# Nanobody mutations against Pseudoteredinibacter isoporae formate dehydrogenase

The target, formate dehydrogenase or one domain of it: MNSQSLINMAKQIIANQAIADPREAADALVLHLKKFWAPQMRKELTEALEKNPDYSSDVLNHAIRDLQ

The starting nanobody, numbered sequentially rather than by an antibody scheme: QVQLVETGGGLVQAGGSLRLSCAASGRISELNFIAWFRQAPGTEREFVALIFADGITIYADSVKGRFVISRDNDKNMAYLQMNSLKSEDTAIYYCGASSAPYLEGYPSEGQFQYWGQGTQVTVSS

The two are predicted to dock like this:
């Protein structure tokens, strides 16, 4: 799976949730990923962000700490 | 088993709008995600829009800002509102769905358990 594709998907989800507070947005993203994404995809997203920190964001950085 | 039936296709002028409907035979609320794909002659099915059961949506870049996917659990329906149509939107549009976990980053044909028969959308210039 393409790392940029996973990161872009997560960013689109964040944008479509339209939550202004970054901590709340990260919590909502984590709940969505745990409910609907396969566990391997959550792991792959974490790895992609670790390899590409310039493509990350405050919301994504908060979220990956809680995906563990 | 779920059966899906698409309606609402037709001929429309460029710049116009159409709304596609997808009727499900089972309870749509038990599906993890529902999506629209499209296929022009000589091509593979191309992702258009996806909606998860929690209402979160994902769009292909080519339709973002122009198309809106939605669902109505009470009516067992999913919809695709298509605005600002272009000739390159001409295709057969398919409704797809799955009750399995989402397995890949970008939506692909292989992630879906159920498919409709398709409805033709033709955009004239």
């Amino acid at each position: 799976m393409n790392s940029q594709s996973l990161i872009n998907m997560a960013k689109q989800i964040i944008a479509n949730q339209a939550i202004a507070d970054p901590r709340e947005a990260a919590d909502a993203l984590v709940l969505h990923l745990k409910k609907f994404w396969a566990p391997q995809m959550r792991k792959e997203l974490t790895e992609a962000l670790e390899k590409n920190p310039d493509y990350s964001s405050d919301v994504l950085n908060h979220a990956i700490r809680d995906l563990q | 088993q779920v059966q899906l039936v698409e309606t609402g296709g037709g001929l429309v002028q460029a710049g116009g709008s159409l709304r596609l409907s997808c009727a499900a035979s089972g309870r749509i609320s038990e599906l993890n995600f529902i999506a629209w794909f499209r296929q022009a002659p000589g091509t593979e099915r191309e992702f258009v829009a996806l909606i998860f059961a929690d209402g979160i949506t994902i769009y292909a870049d080519s339709v973002k800002g122009r198309f809106v996917i939605s669902r109505d659990n009470d009516k067992n329906m999913a919809y695709l509102q298509m605005n600002s149509l272009k000739s390159e939107d001409t295709a057969i549009y398919y409704c797809g769905a799955s009750s399995a976990p989402y397995l890949e980053g970008y939506p692909s044909e292989g992630q879906f358990q159920y498919w409709g028969q398709g409805t033709q959308v033709t955009v004239s210039s």

All structures and binding effects described here are predicted by computer, and none is measured in a laboratory.

1. What does F52V/I56Y do to the starting design, the first incumbent? Both residues lie in the binder's CDR2, where F52 rests against target H32 and F36, and I56 against target I13, Q17 and H32.

Result: Predicted binding is greatly reduced, and the starting design stays. The model cannot place the mutant reliably, so its contacts are unknown. Valine may be too small to replace a ring beside the target's aromatic residues, or tyrosine too bulky for the space at 56.

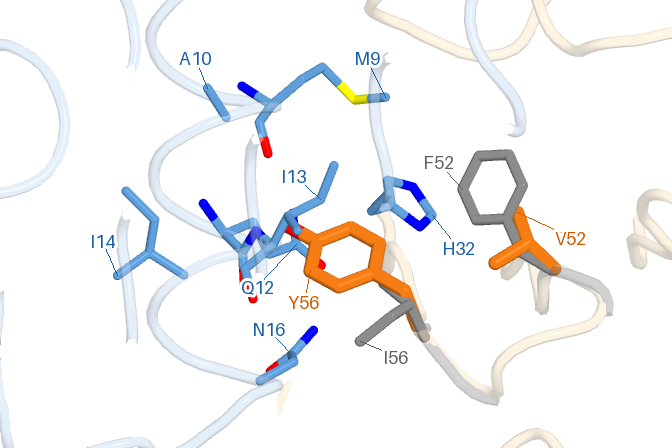
F52V/I56Y laid onto the incumbent's pose near target I13, N16 and H32, with old side chains in gray, new ones in orange and target residues in blue. Each close-up shows one of several predicted models, with close polar atoms joined by dashes; some don't hold up in repeat predictions, and the text doesn't count them.

2. How does A53V/E104D fare? Binder A53, in CDR2, sits against target F36, while E104, in CDR3, only grazes target M41.

Result: The mutant scores below the incumbent and is set aside. Its position on the target is uncertain. E104D shortens a peripheral side chain without changing its charge, so the likelier cause is that branched valine fits less well than alanine beside F36.

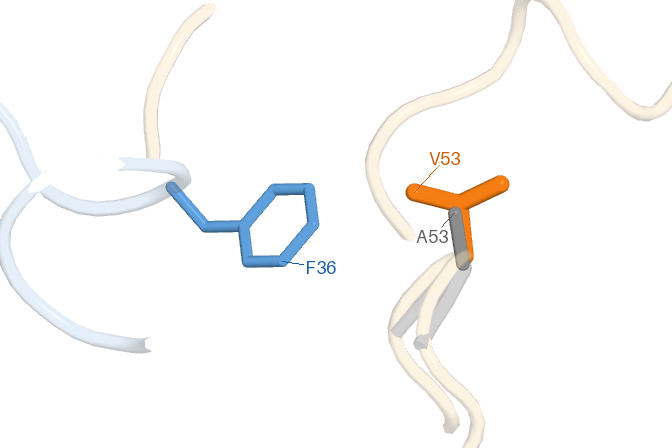
A53V beside target F36.

3. What happens with A53K/I56T? In the binder, A53 touches target F36, and I56 lies along target I13, Q17 and H32.

Result: The pair is predicted to be highly damaging and is dropped. No dependable complex emerges. Lysine brings a long, charged chain to a spot suited to a methyl group, and threonine offers less nonpolar surface than isoleucine. Either could loosen CDR2.

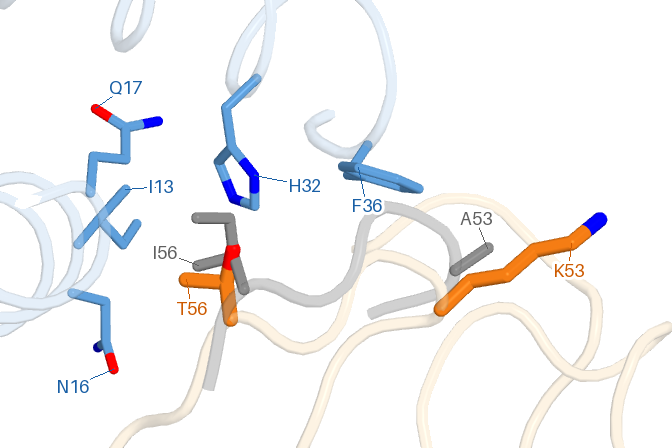
A53K/I56T with target I13, N16, Q17, H32 and F36.

4. What is the effect of D54N/Y59L, both in CDR2? Binder D54 hydrogen-bonds to target H32 and leans on target F36. Binder Y59 hydrogen-bonds to target Q12 through its backbone.

Result: By the model, this mutant is much less likely to bind, and the incumbent stands. Its binding mode is unresolved. Leucine could still make a backbone bond, so suspicion falls on D54N: a neutral amide may be a poorer partner for histidine than a charged carboxylate.

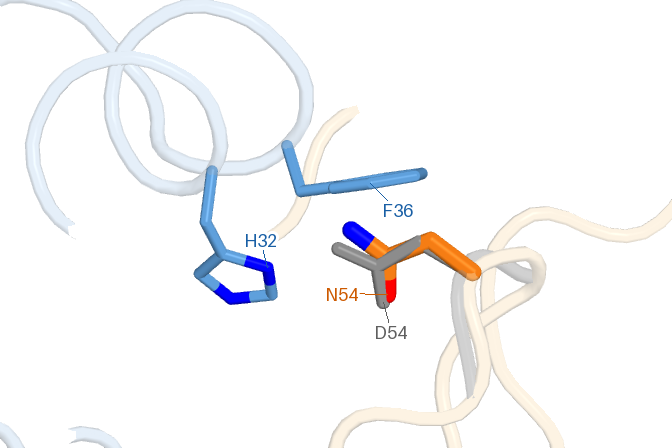
D54N laid onto the incumbent's pose, next to target H32 and F36.

5. How does F52W/D54N compare with the incumbent? Binder F52 and D54 both meet target H32 and F36, with D54 supplying a hydrogen bond to the histidine.

Result: It scores far below, has no trustworthy placement, and is discarded. Tryptophan keeps an aromatic ring but may be too large for the space that phenylalanine fills. Since D54N is also present, the cost of the larger ring alone is unknown.

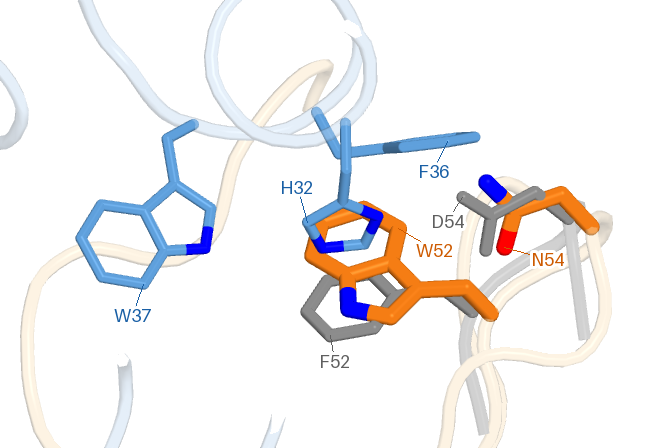
F52W/D54N laid onto the incumbent's pose, with target H32, F36 and W37.

6. What does I58E/Y106M do? Binder I58, in CDR2, nestles against M9, Q12 and I13 on a target helix. Binder Y106, in CDR3, brushes target S5 and M9.

Result: The mutations are predicted to be strongly deleterious, and neither is kept. The model finds no convincing way to dock the mutant. Burying glutamate against methionine and isoleucine would strip water from a charge without giving it a partner, though losing the ring at 106 may also matter.

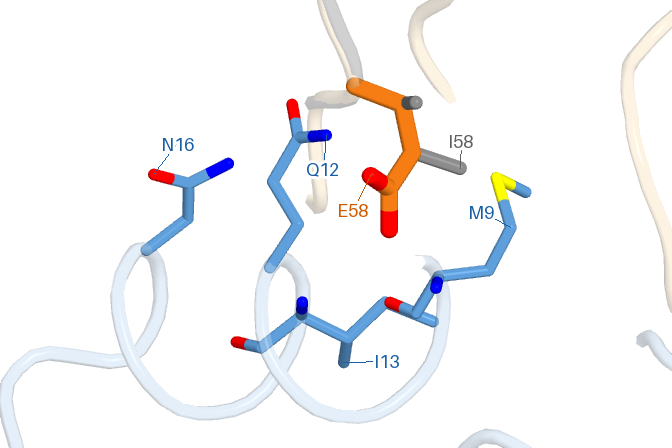
I58E laid onto the incumbent's pose, facing target M9, Q12, I13 and N16.

7. What follows from A53D/I58E? Binder A53 contacts target F36, and binder I58 covers target M9, Q12 and I13.

Result: Predicted binding is reduced, so the incumbent remains. The mutant's contacts cannot be read with confidence. Both mutations put a negative charge against largely nonpolar surface, which is probably unfavorable. Why the drop is smaller than with I58E/Y106M is unclear.

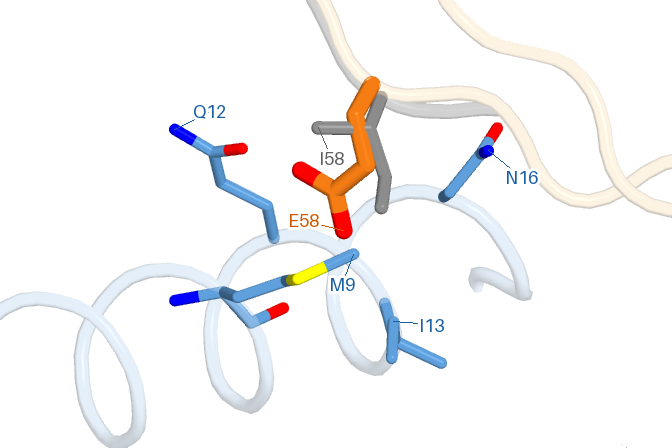
I58E with target M9, Q12, I13 and N16.

8. How does N32W/Y102I fare? Binder N32, in CDR1, touches target F36. Binder Y102, in CDR3, lies against target M9, W37 and M41, and its backbone hydrogen-bonds to the backbone of target F36 and A38.

Result: Predicted binding is essentially unchanged, and the pair is not adopted. Binder W32 still touches F36, and I102 keeps the tyrosine's partners and backbone bonds. Binder I56 also picks up target N16, and P101 picks up target W37. Another hydrophobic side chain seems able to serve at 102, although the mutations could be offsetting each other.

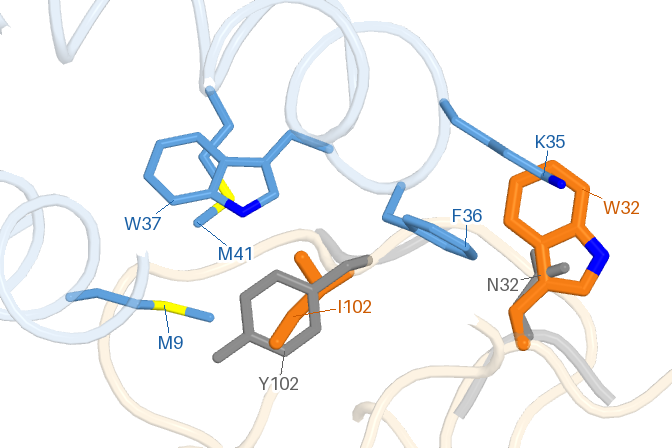
N32W/Y102I among target M9, K35, F36, W37 and M41.

9. What is the effect of A53S/D54N? These neighbors in the binder both touch target F36, and D54 also hydrogen-bonds to target H32.

Result: The mutant scores far below the incumbent and is rejected. No reliable pose is found. Even these conservative changes may upset the site, as serine puts a hydroxyl beside the phenyl ring and asparagine removes the charge beside the histidine.

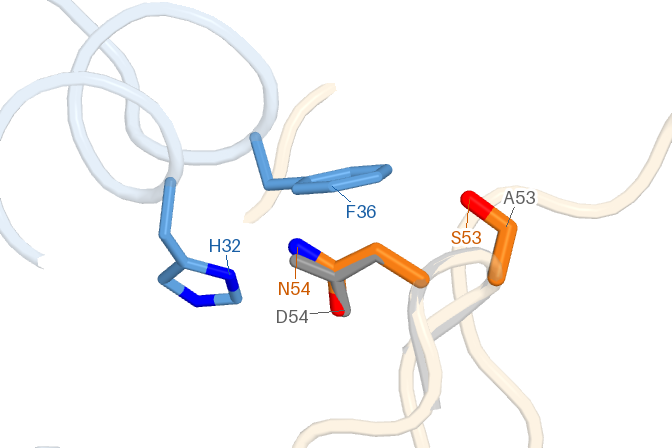
A53S/D54N laid onto the incumbent's pose, beside target H32 and F36.

10. What happens with D54N/Y106V? Binder D54 bonds to target H32 and touches target F36, while binder Y106 has only glancing contact with target S5 and M9.

Result: Predicted binding is sharply reduced, the complex is poorly defined, and the incumbent holds. D54N has now accompanied a large loss with several different partners. That suggests the aspartate matters, although the mutation is never tested alone.

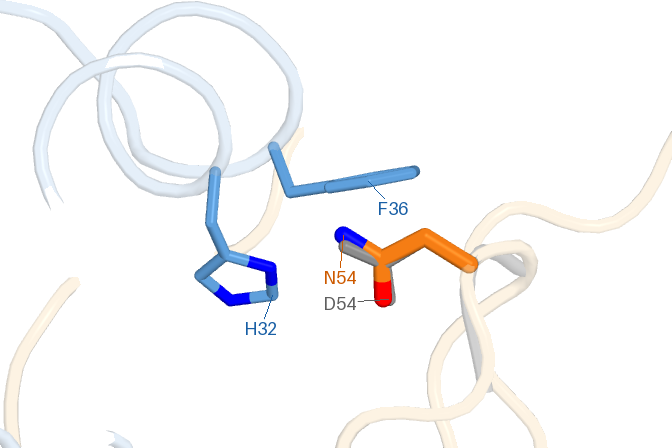
D54N laid onto the incumbent's pose, with target H32 and F36.

11. What does F52E/L103N do? Binder F52 sits against target H32 and F36. Binder L103, in CDR3, skims target A38 and M41.

Result: The pair is predicted to be very damaging and is left behind. The model settles on no credible arrangement. Both mutations swap a hydrophobic side chain for a polar one. With valine, tryptophan and glutamate at 52 all appearing in poor mutants, the site may need both the size and the nonpolar face of phenylalanine.

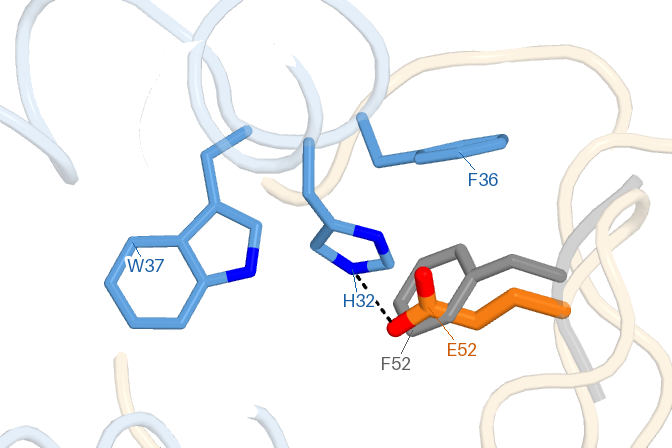
F52E near target H32, F36 and W37.

12. How does F33Y/E104Q compare with the incumbent? Binder F33, in CDR1, makes no lasting contact with the target, and binder E104 just reaches target M41.

Result: Predicted binding is greatly improved, and this mutant becomes the incumbent. Binder Y33 still has no stable contact, while Q104 grazes target M1, A38 and M41. Elsewhere, binder I56 gains target N16, K64 gains target Q12, and Y102 gains target K35. Binder N32 loses target F36, P101 loses target A38, and T57 loses its side-chain bond to target N16. These shifts do not readily explain the gain. Removing a charge near nonpolar residues may help, or the new hydroxyl may steady the binder's loops.

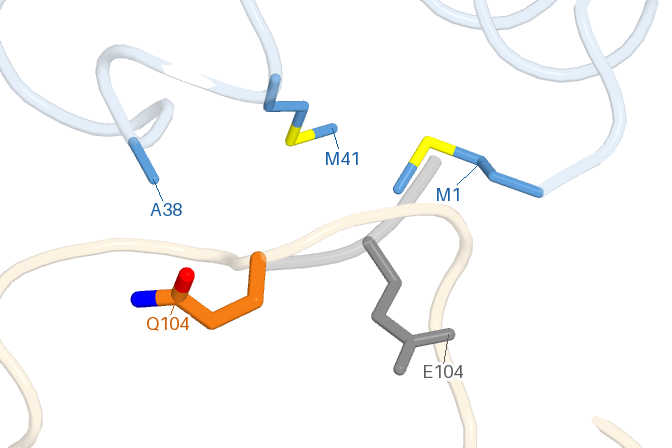
E104Q near target M1, A38 and M41.

13. What follows from Q104W/P107Y in CDR3? Binder Q104 lightly touches target M1, A38 and M41, and binder P107 rests on target M9.

Result: The mutant is much less likely to bind, by the model, so the F33Y/E104Q design stays. Binder W104 only brushes M1 and M41, and Y107 hardly reaches M9. Binder Y102 loses target P39, although T57 regains its bond to target N16 and I58 contacts target Q12. The big rings add little packing, and removing the rigid proline may change the loop's shape.

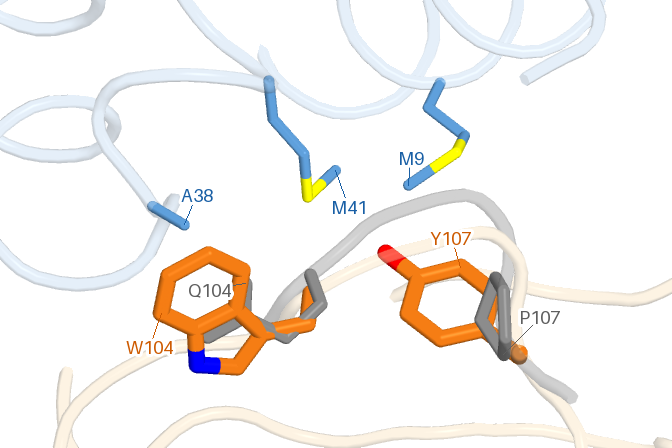
Q104W/P107Y with target M9, A38 and M41.

14. What is the effect of I56T/Y102H? In the incumbent, binder I56 contacts target I13, N16, Q17 and H32, and binder Y102 spreads across the target from K35 to P39.

Result: The pair is predicted to be deleterious and is not carried forward. Binder T56 loses Q17, and nearby I58 loses target I13. Binder H102 keeps F36, W37 and A38 and hydrogen-bonds to the backbone of K35, but no longer reaches P39. Both replacements are smaller and more polar, and the new bond apparently fails to repay the lost packing.

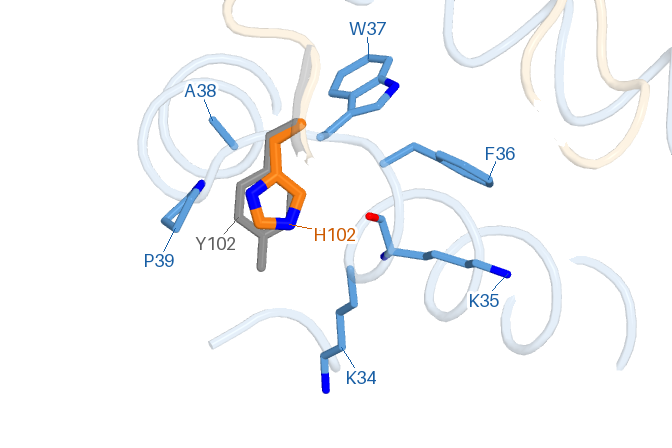
Y102H along target residues K34 to P39.

15. How does L31F/Y59D fare? Binder L31, in CDR1, has no persistent contact with the target, and the backbone of binder Y59 hydrogen-bonds to target Q12.

Result: Predicted binding is improved, and both mutations join F33Y/E104Q in the new incumbent. Binder F31 also stays clear of the target, and D59 keeps the backbone bond, which evidently needs no ring. Binder N32 returns to target F36 and T57 recovers its side-chain bond to target N16, while K64 leaves target Q12 and P107 leaves target M9. The benefit may come indirectly through loop positioning, and neither mutation can be credited alone.

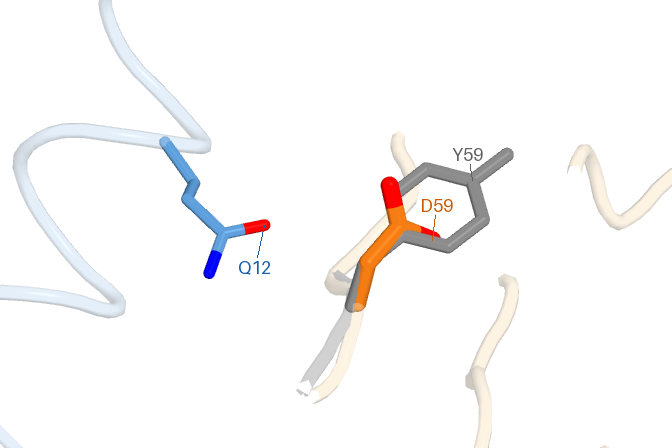
Y59D beside target Q12.

16. What does L103Y/Y106S do? In this incumbent, binder L103 makes the backbone bonds to target F36 and A38 and lies against target M41. Binder Y106 rests on target S5 and M9.

Result: The mutant scores far below the incumbent, which is retained. Binder Y103 loses those bonds and only skims target M1, A38 and M41. Binder S106 hydrogen-bonds to S5 but gives up M9. Binder Y102 trades its packing against target K35 and F36 for contact with M9 and a backbone bond to F36, while P101 gains target A38 and I56 loses target N16. CDR3 appears to slip along the target, perhaps because 103 is too bulky or 106 too small.

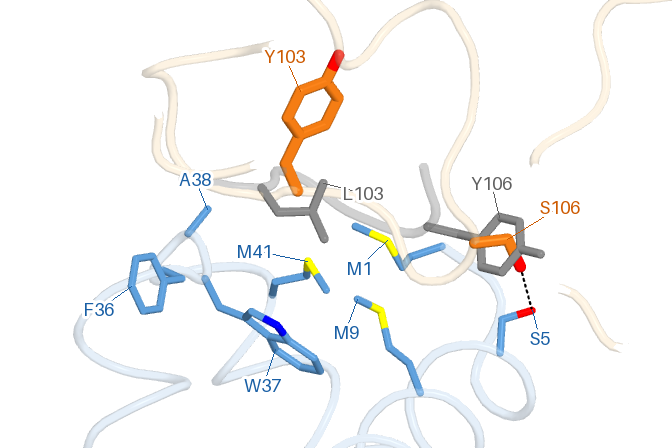
L103Y/Y106S with target S5, M9, F36, A38 and M41.

17. What happens with D54I/I56A? Binder D54 hydrogen-bonds to target H32 and touches target F36, and binder I56 meets target I13, N16, Q17 and H32.

Result: Predicted binding is greatly reduced, and the incumbent stays. The model cannot position this mutant with any certainty. An isoleucine side chain cannot hydrogen-bond to the histidine, and alanine is probably too short to fill the space at 56.

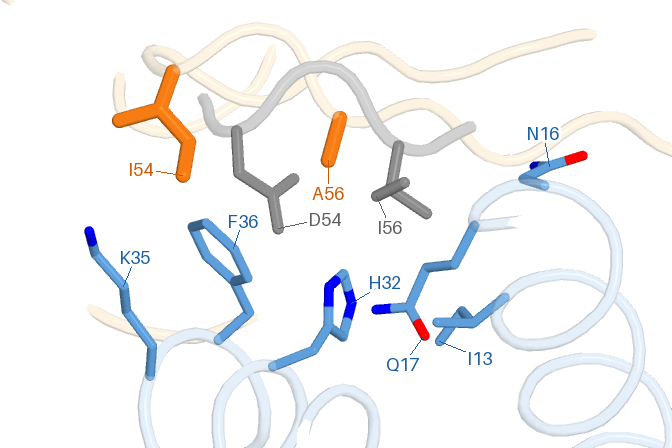
D54I/I56A with target I13, N16, Q17, H32 and F36.

The best design overall is the mutant from trial 15, carrying L31F/F33Y/Y59D/E104Q. It scores far above the starting design, and the model is confident of its interface.

Its sequence: QVQLVETGGGLVQAGGSLRLSCAASGRISEFNYIAWFRQAPGTEREFVALIFADGITIDADSVKGRFVISRDNDKNMAYLQMNSLKSEDTAIYYCGASSAPYLQGYPSEGQFQYWGQGTQVTVSS

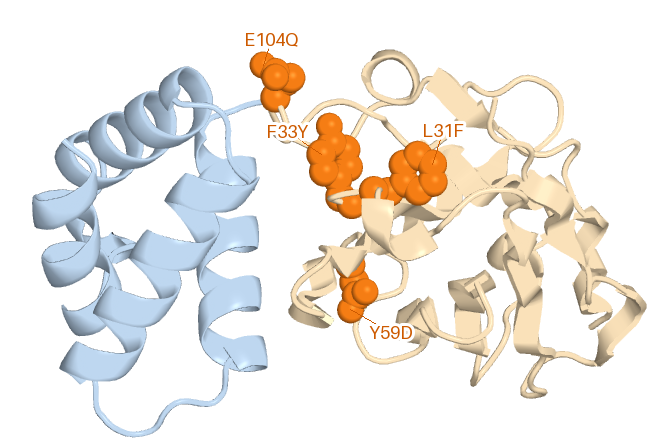
The whole final complex, with the target in pale blue, the binder in pale orange and the side chains that differ from the start as orange spheres.

What does this target want from a binder? Because every mutant carries paired changes, the preferences at single positions are inferences. The predictions favor a CDR2 that closely fits the target's helices. Around target H32 and F36, that means phenylalanine at binder 52, a small alanine at 53 and aspartate at 54 to bond with the histidine. Along the target stretch from M9 to Q17, it means isoleucine-sized hydrophobic side chains at binder 56 and 58. Binder T57 bonds to target N16, and position 59 holds target Q12 through its backbone, leaving more freedom in its side chain.

In CDR3, the predictions favor a sizeable hydrophobic residue at 102, leucine at 103 with its backbone paired to target F36 and A38, and tyrosine at 106 over target S5 and M9. Neutral glutamine at 104 accompanies the largest predicted gain. The gains come from changes at the edge of the interface or away from it, including CDR1 positions 31 and 33. The predictions argue against putting charges on the nonpolar patches, removing the aspartate at 54, resizing the snug CDR2 side chains, trading packing for an isolated hydrogen bond, or adding large rings at 103, 104 and 107.